A binder for the small ribosomal subunit protein bS6 from Bacillota faces a mixed chemical problem. The site combines nonpolar side chains on β-strands, a loop rich in aromatic rings, and charged groups on both the strands and a helix. Covering a nonpolar surface releases water, but covering a polar group carries a cost unless a new partner is supplied.

The target sequence is MKKYEVMMIVNASLDEAQVDALEKRLFASVTDNNGTIDKIDDWGVRDFAYEIDHMKKGHYIVVNLTANNEGIEEFQRLCRINNSVIRIMVVKTESEK

The starting design, a 78-residue minibinder, is GGFEFEWKNVPKEKRPEAFQKVDKFLEELVGMTFAELQALGMPYRVRAEYDPETNTLIIYLINLETGEVRKRTYPLKN

Here is the predicted structure of the unmutated complex.
Amino acid sequence: MKKYEVMMIVNASLDEAQVDALEKRLFASVTDNNGTIDKIDDWGVRDFAYEIDHMKKGHYIVVNLTANNEGIEEFQRLCRINNSVIRIMVVKTESEK
Amino acid sequence: GGFEFEWKNVPKEKRPEAFQKVDKFLEELVGMTFAELQALGMPYRVRAEYDPETNTLIIYLINLETGEVRKRTYPLKN
């Protein structure tokens, strides 16, 4: 199991219920592979520095999670195919002190 | 090998803005987003370093095959 910090940019048009449903689907890939969602920091809608897919803003969510290779790869795959996930950055963090 | 990234002295509250700057930097320099470079395992190391004295983000692109280093500095909002 490795620790990750994930920055997600989600379509700003999704309401709170839609964001919650999206998160549950994406995070299931981690928890179904014996991982955990350690923290969710929702930063809200923010302007982009440049246009992405004709959009000028997105909903920023930072997630700290613990996953094996299978879990993180499936999470990344689901994010890539989901039309509501605009961008994703997955950063492995130190798991030791 | 493959694609590497690190935060250097970047407070968590500044990381959403910093992420935008990293993506813009990579798109301008190599024509690809962070996620694309990471998925392809491109041989780059990216470091995003915060300088609190100037409130700036310094982003380095290090070509792991050639050793070439490119960088840009971006102001951050207070």

Nothing here is measured at the bench: every structure and every outcome comes from computational prediction. Each step is compared with the reference, the best design up to that point. The first reference is the starting design, which has no reliably predicted position on the target.

## Step 1: K21Y

K21Y is predicted to be favorable for binding. Binder position 21 lies in helix 1, and the new tyrosine rests against Ala49 in the target's loop. A broad ring plausibly covers this small nonpolar residue better than a charged lysine can, although the uncertain starting complex allows no direct comparison. Tyr21 is carried forward.

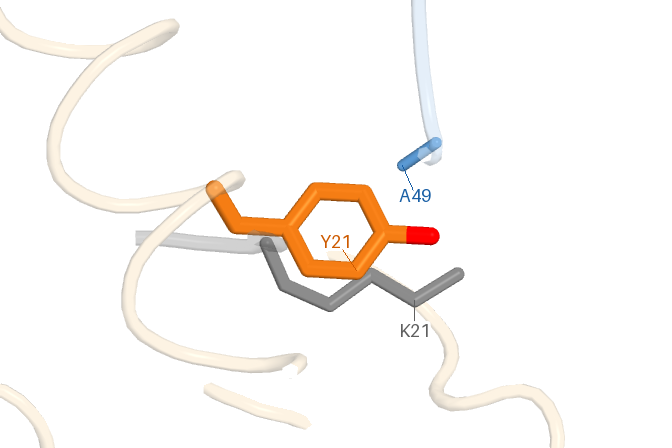
K21Y beside target Ala49, with the old side chain in gray, the new one in orange and the target in blue. In every panel, a dashed line is a polar contact in that particular model; some don't hold up in repeat predictions, and the text doesn't count them.

## Step 2: Q20E/G41K

With Q20E/G41K, binding is expected to increase relative to the reference. In helix 1, Glu20 keeps the glutamine's packing against target Phe48 and Tyr60 and its hydrogen bonds to Tyr60 and the Ala49 backbone. It gives up packing on Ala49, while its own backbone gains a bond to target Tyr50.

In a binder loop, Lys41 just reaches the oppositely charged target Glu73, where glycine made no steady contact. Binder Trp7 loses a hydrogen bond to target Glu5. Either replacement could account for the gain, and both are kept.

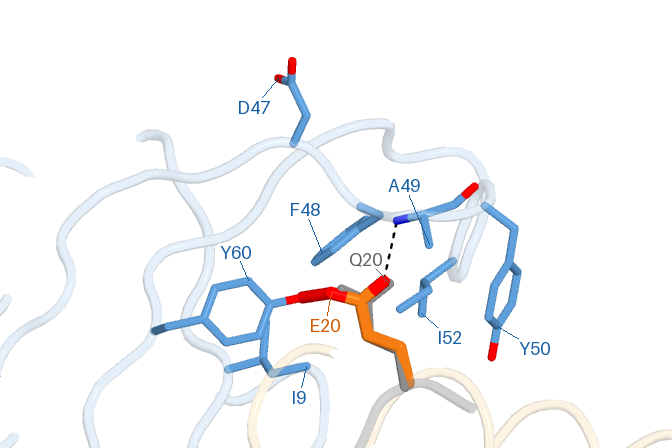
Q20E among target residues including Phe48, Ala49, Tyr50 and Tyr60.

## Step 3: K24V

Variant K24V behaves as a compromised binder in the prediction. Lys24, in binder helix 1, lies against target Tyr50 and hydrogen-bonds to it through the backbone. Valine still touches the ring, but the backbone bonds from binder positions 20 and 24 both disappear, and contacts gained by binder Trp7 and Glu20 do not compensate. A short, branched side chain may seat the helix less well here. Lys24 stays.

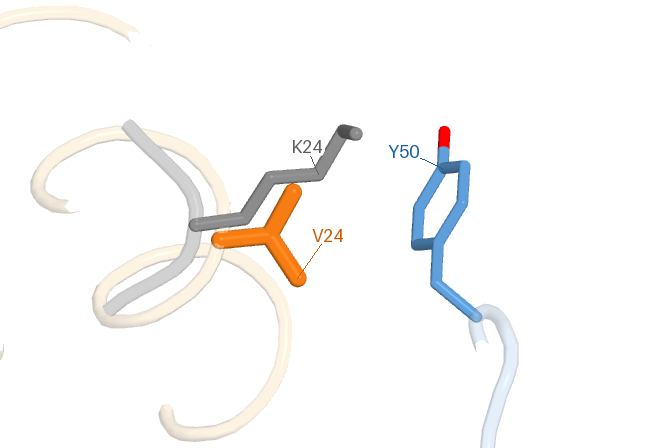
K24V next to target Tyr50.

## Step 4: E20Q/F34L

The affinity of E20Q/F34L is estimated to be close to that of the reference. Restoring glutamine at binder position 20 trades the contacts with target Tyr60 for more extensive ones along the loop, from Phe48 to Ile52. In binder helix 2, leucine packs against target Met89 as phenylalanine does, while nearby binder Gln38 loses a hydrogen bond to target Gln76. The replacements may each be neutral or may cancel, and neither is adopted.

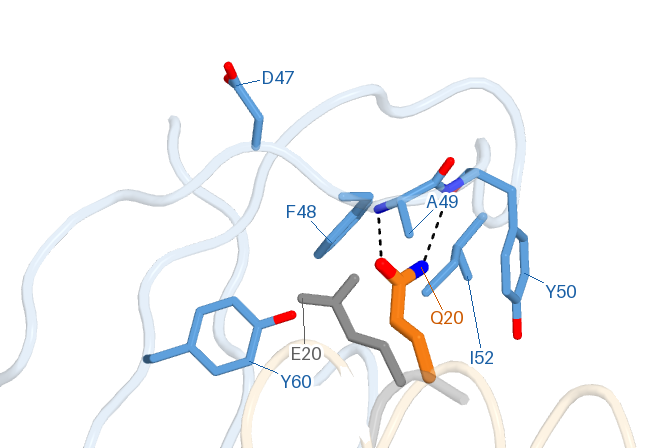
E20Q beside target Phe48, Ala49, Tyr50, Ile52 and Tyr60.

## Step 5: V22P

With V22P, the binder is predicted to grip the target far worse. Val22 in helix 1 packs against target Met89, whereas the proline variant has no dependable placement at all. Proline lacks the amide hydrogen that a helix uses for internal bonding, so the likely cause is distortion of the whole helix. Val22 remains.

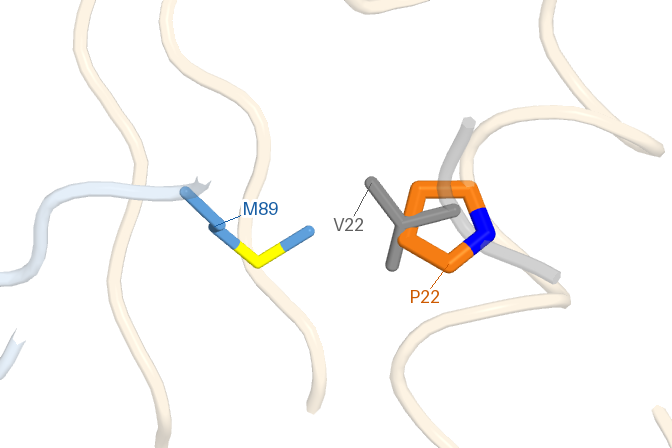
V22P near target Met89.

## Step 6: F19V/E20F

If F19V/E20F goes ahead, the reference is expected to remain the better binder. Phe19, in binder helix 1, spreads across target Met7, Ile9, Arg87, Ile88 and Met89, but the smaller valine reaches only the methionines. Phe20 packs along the target loop yet cannot make glutamate's side-chain hydrogen bonds, and binder Lys24 also loses its bond to target Tyr50. Reduced strand coverage and lost polar pairing could both contribute. The pair is discarded.

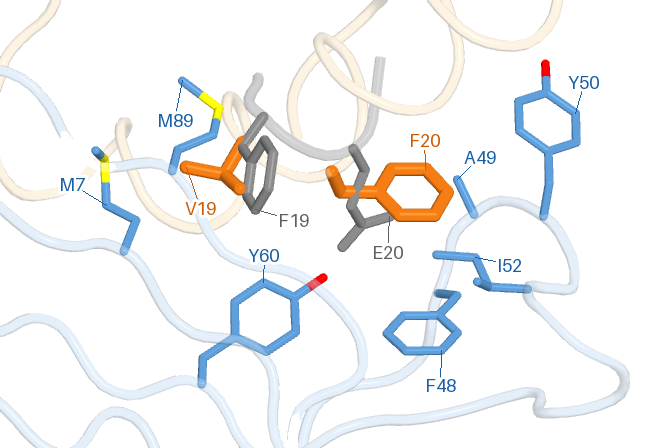
F19V/E20F with target Met7, Met89, Tyr60 and loop residues including Phe48 and Tyr50.

## Step 7: K24A

K24A is computed to be unfavorable for binding. Alanine still touches target Tyr50, but the backbone hydrogen bond from binder position 24 is lost. Since alanine suits helices well, valine's branching cannot explain both results at this position. Lysine's long, flexible chain may simply fit the ring better, and it is retained.

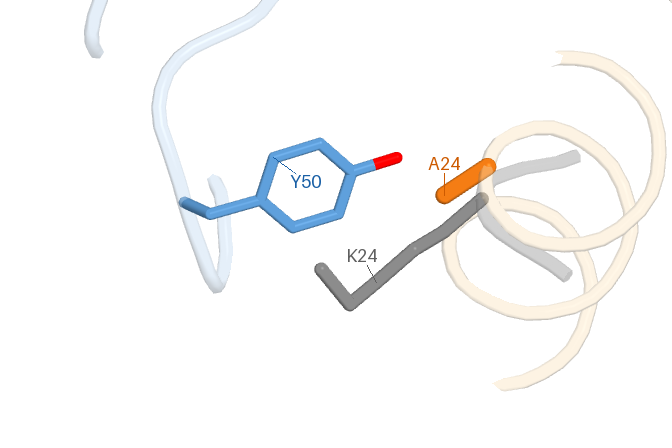
K24A alongside target Tyr50.

## Step 8: P16A

Once P16A is introduced, binding is expected to stay level with the reference. Pro16 sits early in binder helix 1, where proline is more easily accommodated, and contacts target Met7, Trp43 and Tyr60. Alanine keeps Tyr60 and meets Arg46 in place of the others. This patch appears to accept either compact side chain, and the reference is unchanged.

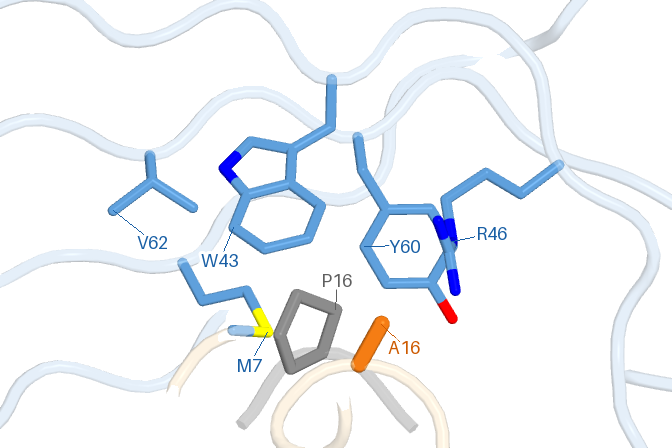
P16A with target Met7, Trp43, Arg46, Tyr60 and Val62.

## Step 9: F19L

Variant F19L is modelled as a weaker binder. Leucine retains all of the phenylalanine's target neighbors and adds Met8, and a few contacts appear elsewhere. However, binder Pro16 leaves target Met7, and the backbones of binder Glu20 and Lys24 lose their bonds to target Tyr50. The flat aromatic ring may set the helix at a better angle, so touching more residues need not mean a better fit. Phe19 stays.

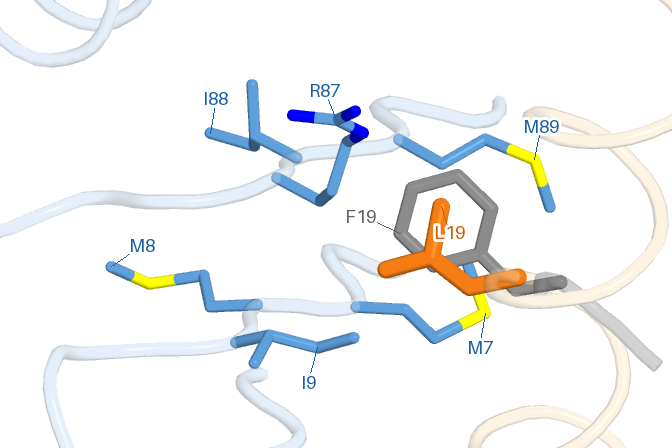
F19L against target Met7, Met8, Ile9, Arg87, Ile88 and Met89.

## Step 10: A39F/Y74E

The affinity of A39F/Y74E is estimated to be higher than that of the reference. In binder helix 2, Ala39 reaches only target Arg80, while phenylalanine extends across Gln76, Arg77 and Arg80 on the target helix. These long polar side chains have hydrocarbon stems on which a ring can lie. Binder Val22 loses contact with target Met89, and binder Gln38 its bond to target Gln76.

Position 74, in binder strand 4, has no steady target contact before or after. Phe39 is therefore the likelier contributor, though it is not tested alone. Both replacements enter the reference.

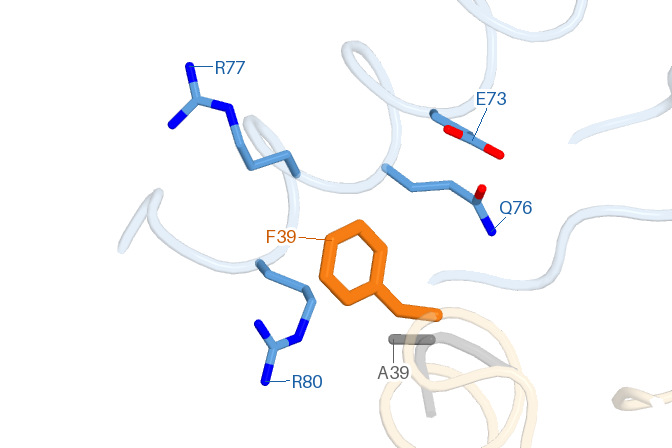
A39F facing target Glu73, Gln76, Arg77 and Arg80.

## Step 11: E17Q/D23S

With E17Q/D23S, the predicted grip on the target is far worse. Both replacements remove negative charge from binder helix 1. Glu17 only grazes target Ala49, but Asp23 forms a salt bridge with target Arg87, and neither new residue holds a steady contact. Binder Phe39 also slips off target Gln76 and Arg77. The broken salt bridge is the more plausible cause, although the pair does not isolate it. Both acids stay.

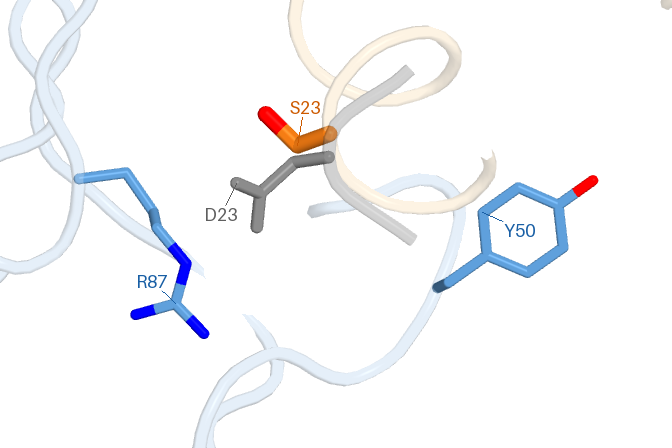
D23S with target Tyr50 and Arg87.

## Step 12: K24F

If K24F is made, the reference is expected to be the better binder by a wide margin. Phenylalanine packs against target Tyr50, but the backbone bonds from binder positions 20 and 24 vanish. Binder Pro16 leaves target Met7 and Arg46, while binder Trp7 and Arg15 move onto Met7, suggesting a shifted binder. Smaller and bulkier nonpolar residues alike fall short of lysine, which is kept.

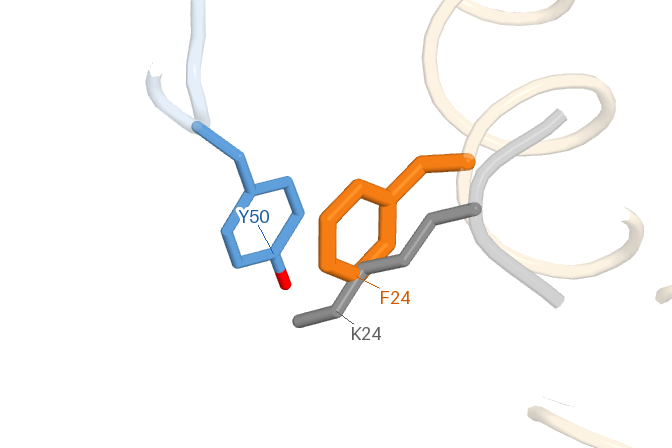
K24F beside target Tyr50.

## Step 13: R15V/F39Y

R15V/F39Y is predicted to be neutral for binding. In binder helix 1, position 15 exchanges a salt bridge with target Glu5 for nonpolar contact with target Met7. Tyr39 covers target Gln76, Arg77 and Arg80 just as phenylalanine does. The salt bridge thus looks replaceable and the extra hydroxyl tolerated, though opposing effects could be hidden. Neither replacement is carried forward.

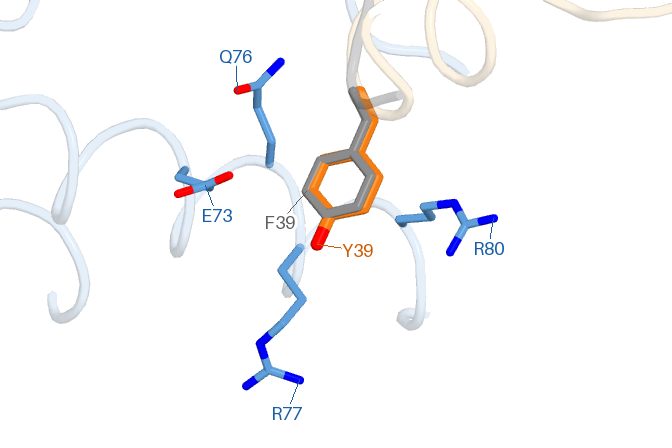
F39Y against target Glu73, Gln76, Arg77 and Arg80.

## Step 14: A35S

With A35S in place, binding is expected to increase over the reference. Ala35 in binder helix 2 makes only marginal contact with target Ile88, whereas serine hydrogen-bonds to that residue's backbone. A small hydroxyl can plausibly satisfy an exposed strand edge without crowding it. Binder Asp23 also gains packing on target Arg87, while Phe19 loses contact with target Ile88 and Glu20 loses its backbone bond to target Tyr50. That bond is evidently not essential. Ser35 joins the reference.

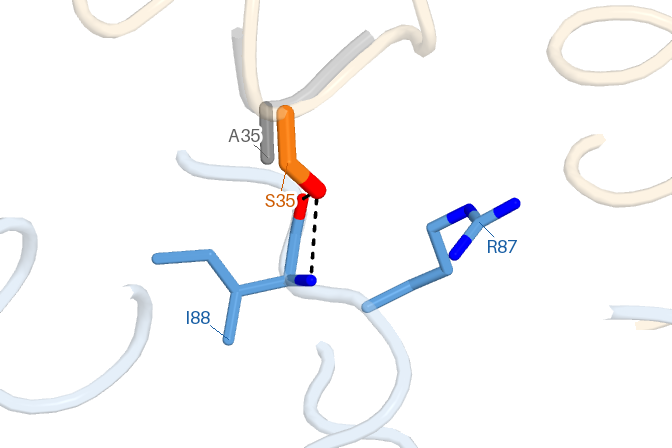
A35S near target Arg87 and Ile88.

## Step 15: P75A

Variant P75A behaves as a binder equivalent to the reference in the prediction. Position 75 lies in binder strand 4, and neither residue makes steady contact with the target, which fits the lack of effect. Pro75 remains.

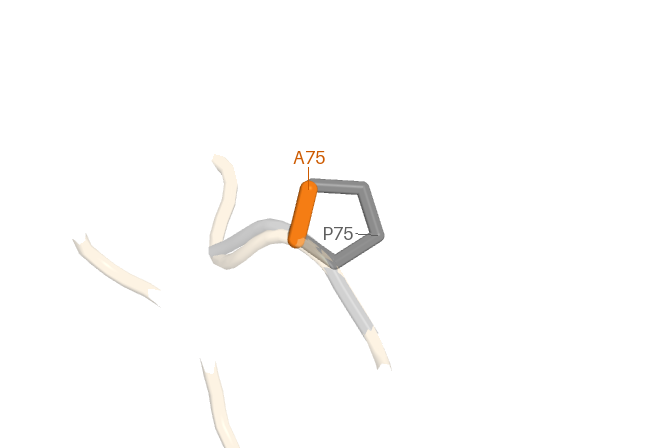
P75A, with no target residue near enough to be drawn.

## Step 16: K24A/F34L

The affinity of K24A/F34L is estimated to be far lower than that of the reference. Binder Ala24 still touches target Tyr50 and binder Leu34 still touches target Met89. The only loss is the packing of binder Asp23 against target Arg87, so the contacts do not explain the size of the drop.

K24A is already unfavorable alone in step 7, and F34L may add to the cost. Lys24 has no backbone bond to Tyr50 in this reference, so that bond may not be its whole value. Neither replacement is kept.

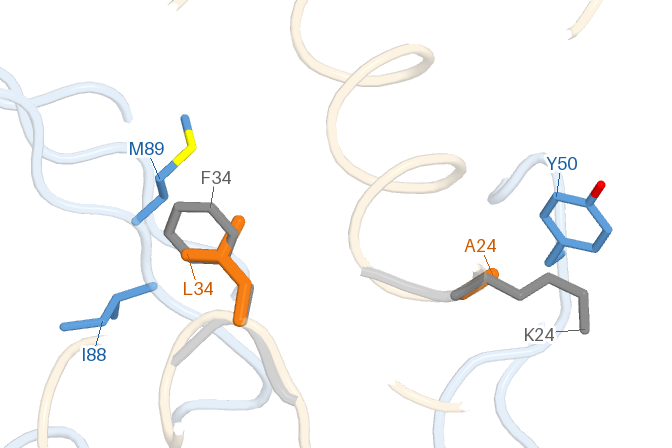
K24A/F34L with target Tyr50, Ile88 and Met89.

## Step 17: Q38N/K77Q

With Q38N/K77Q, the binder is computed to hold the target far less well. Gln38 in helix 2 packs on target Val90 and hydrogen-bonds to its backbone. Asparagine, one methylene shorter, only brushes Val90 and Gln76. Binder Ser35 loses its bond to target Ile88, and binder Asp23 and Thr33 lose packing on target Arg87.

In a binder loop, Gln77 gives up the lysine's faint contact with target Ala49. The shortened reach at position 38 is the likelier cause, though it is not isolated. The reference stands.

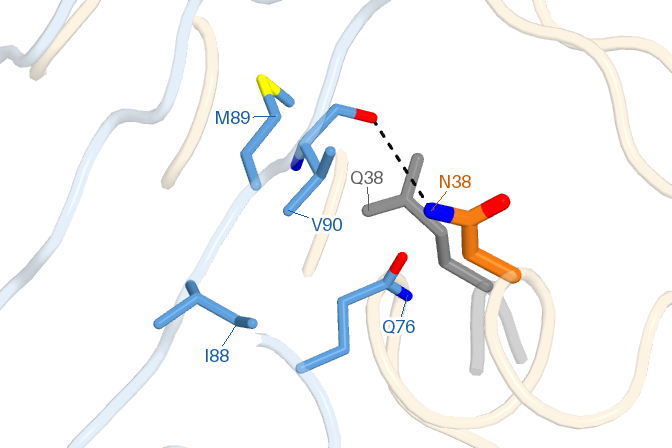
Q38N among target Gln76, Ile88, Met89 and Val90.

## What this target wants

The best design is the reference from step 14, carrying Q20E/K21Y/A35S/A39F/G41K/Y74E. It is predicted to bind far better than the starting design, with a confidently modelled interface.

Its sequence is GGFEFEWKNVPKEKRPEAFEYVDKFLEELVGMTFSELQFLKMPYRVRAEYDPETNTLIIYLINLETGEVRKRTEPLKN

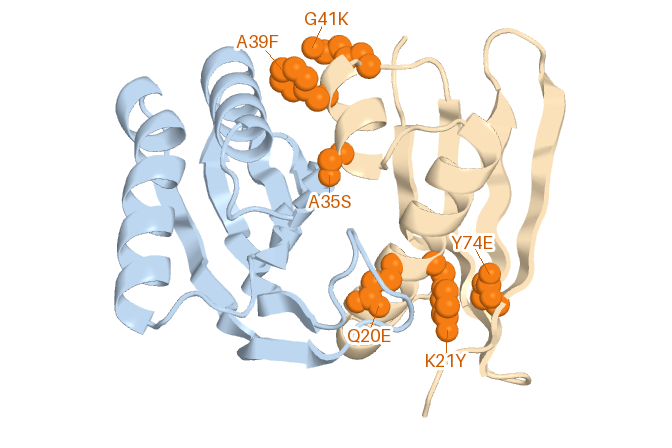
The whole final complex, with the target in pale blue, the binder in pale orange and side chains that differ from the start as orange spheres.

The predictions favor nonpolar coverage of the target's strands. Binder Phe19 spans Met7, Ile9, Arg87 and Met89 and does better than leucine, while binder Phe5, Trp7 and Phe34 also gather around Met89. At the target loop, they favor Tyr21 against Ala49 and Tyr50, the long chain of Lys24 against Tyr50, and a hydrogen-bonding glutamate, or possibly glutamine, at binder position 20.

Polar groups appear to need the right charge and reach. Binder Asp23 and Glu27 pair with target Arg87, and binder Lys41 with target Glu73. Small Ser35 and longer Gln38 bond to the target backbone at Ile88 and Val90, and an aromatic ring at binder position 39 covers Gln76, Arg77 and Arg80 of the target helix.

Binder positions 15, 16 and 75 seem more forgiving. The predictions disfavor proline in the middle of helix 1, smaller aliphatic residues at position 19 and nonpolar substitutes for Lys24. On the evidence of paired replacements, they also argue against removing the charge of Asp23 or shortening Gln38.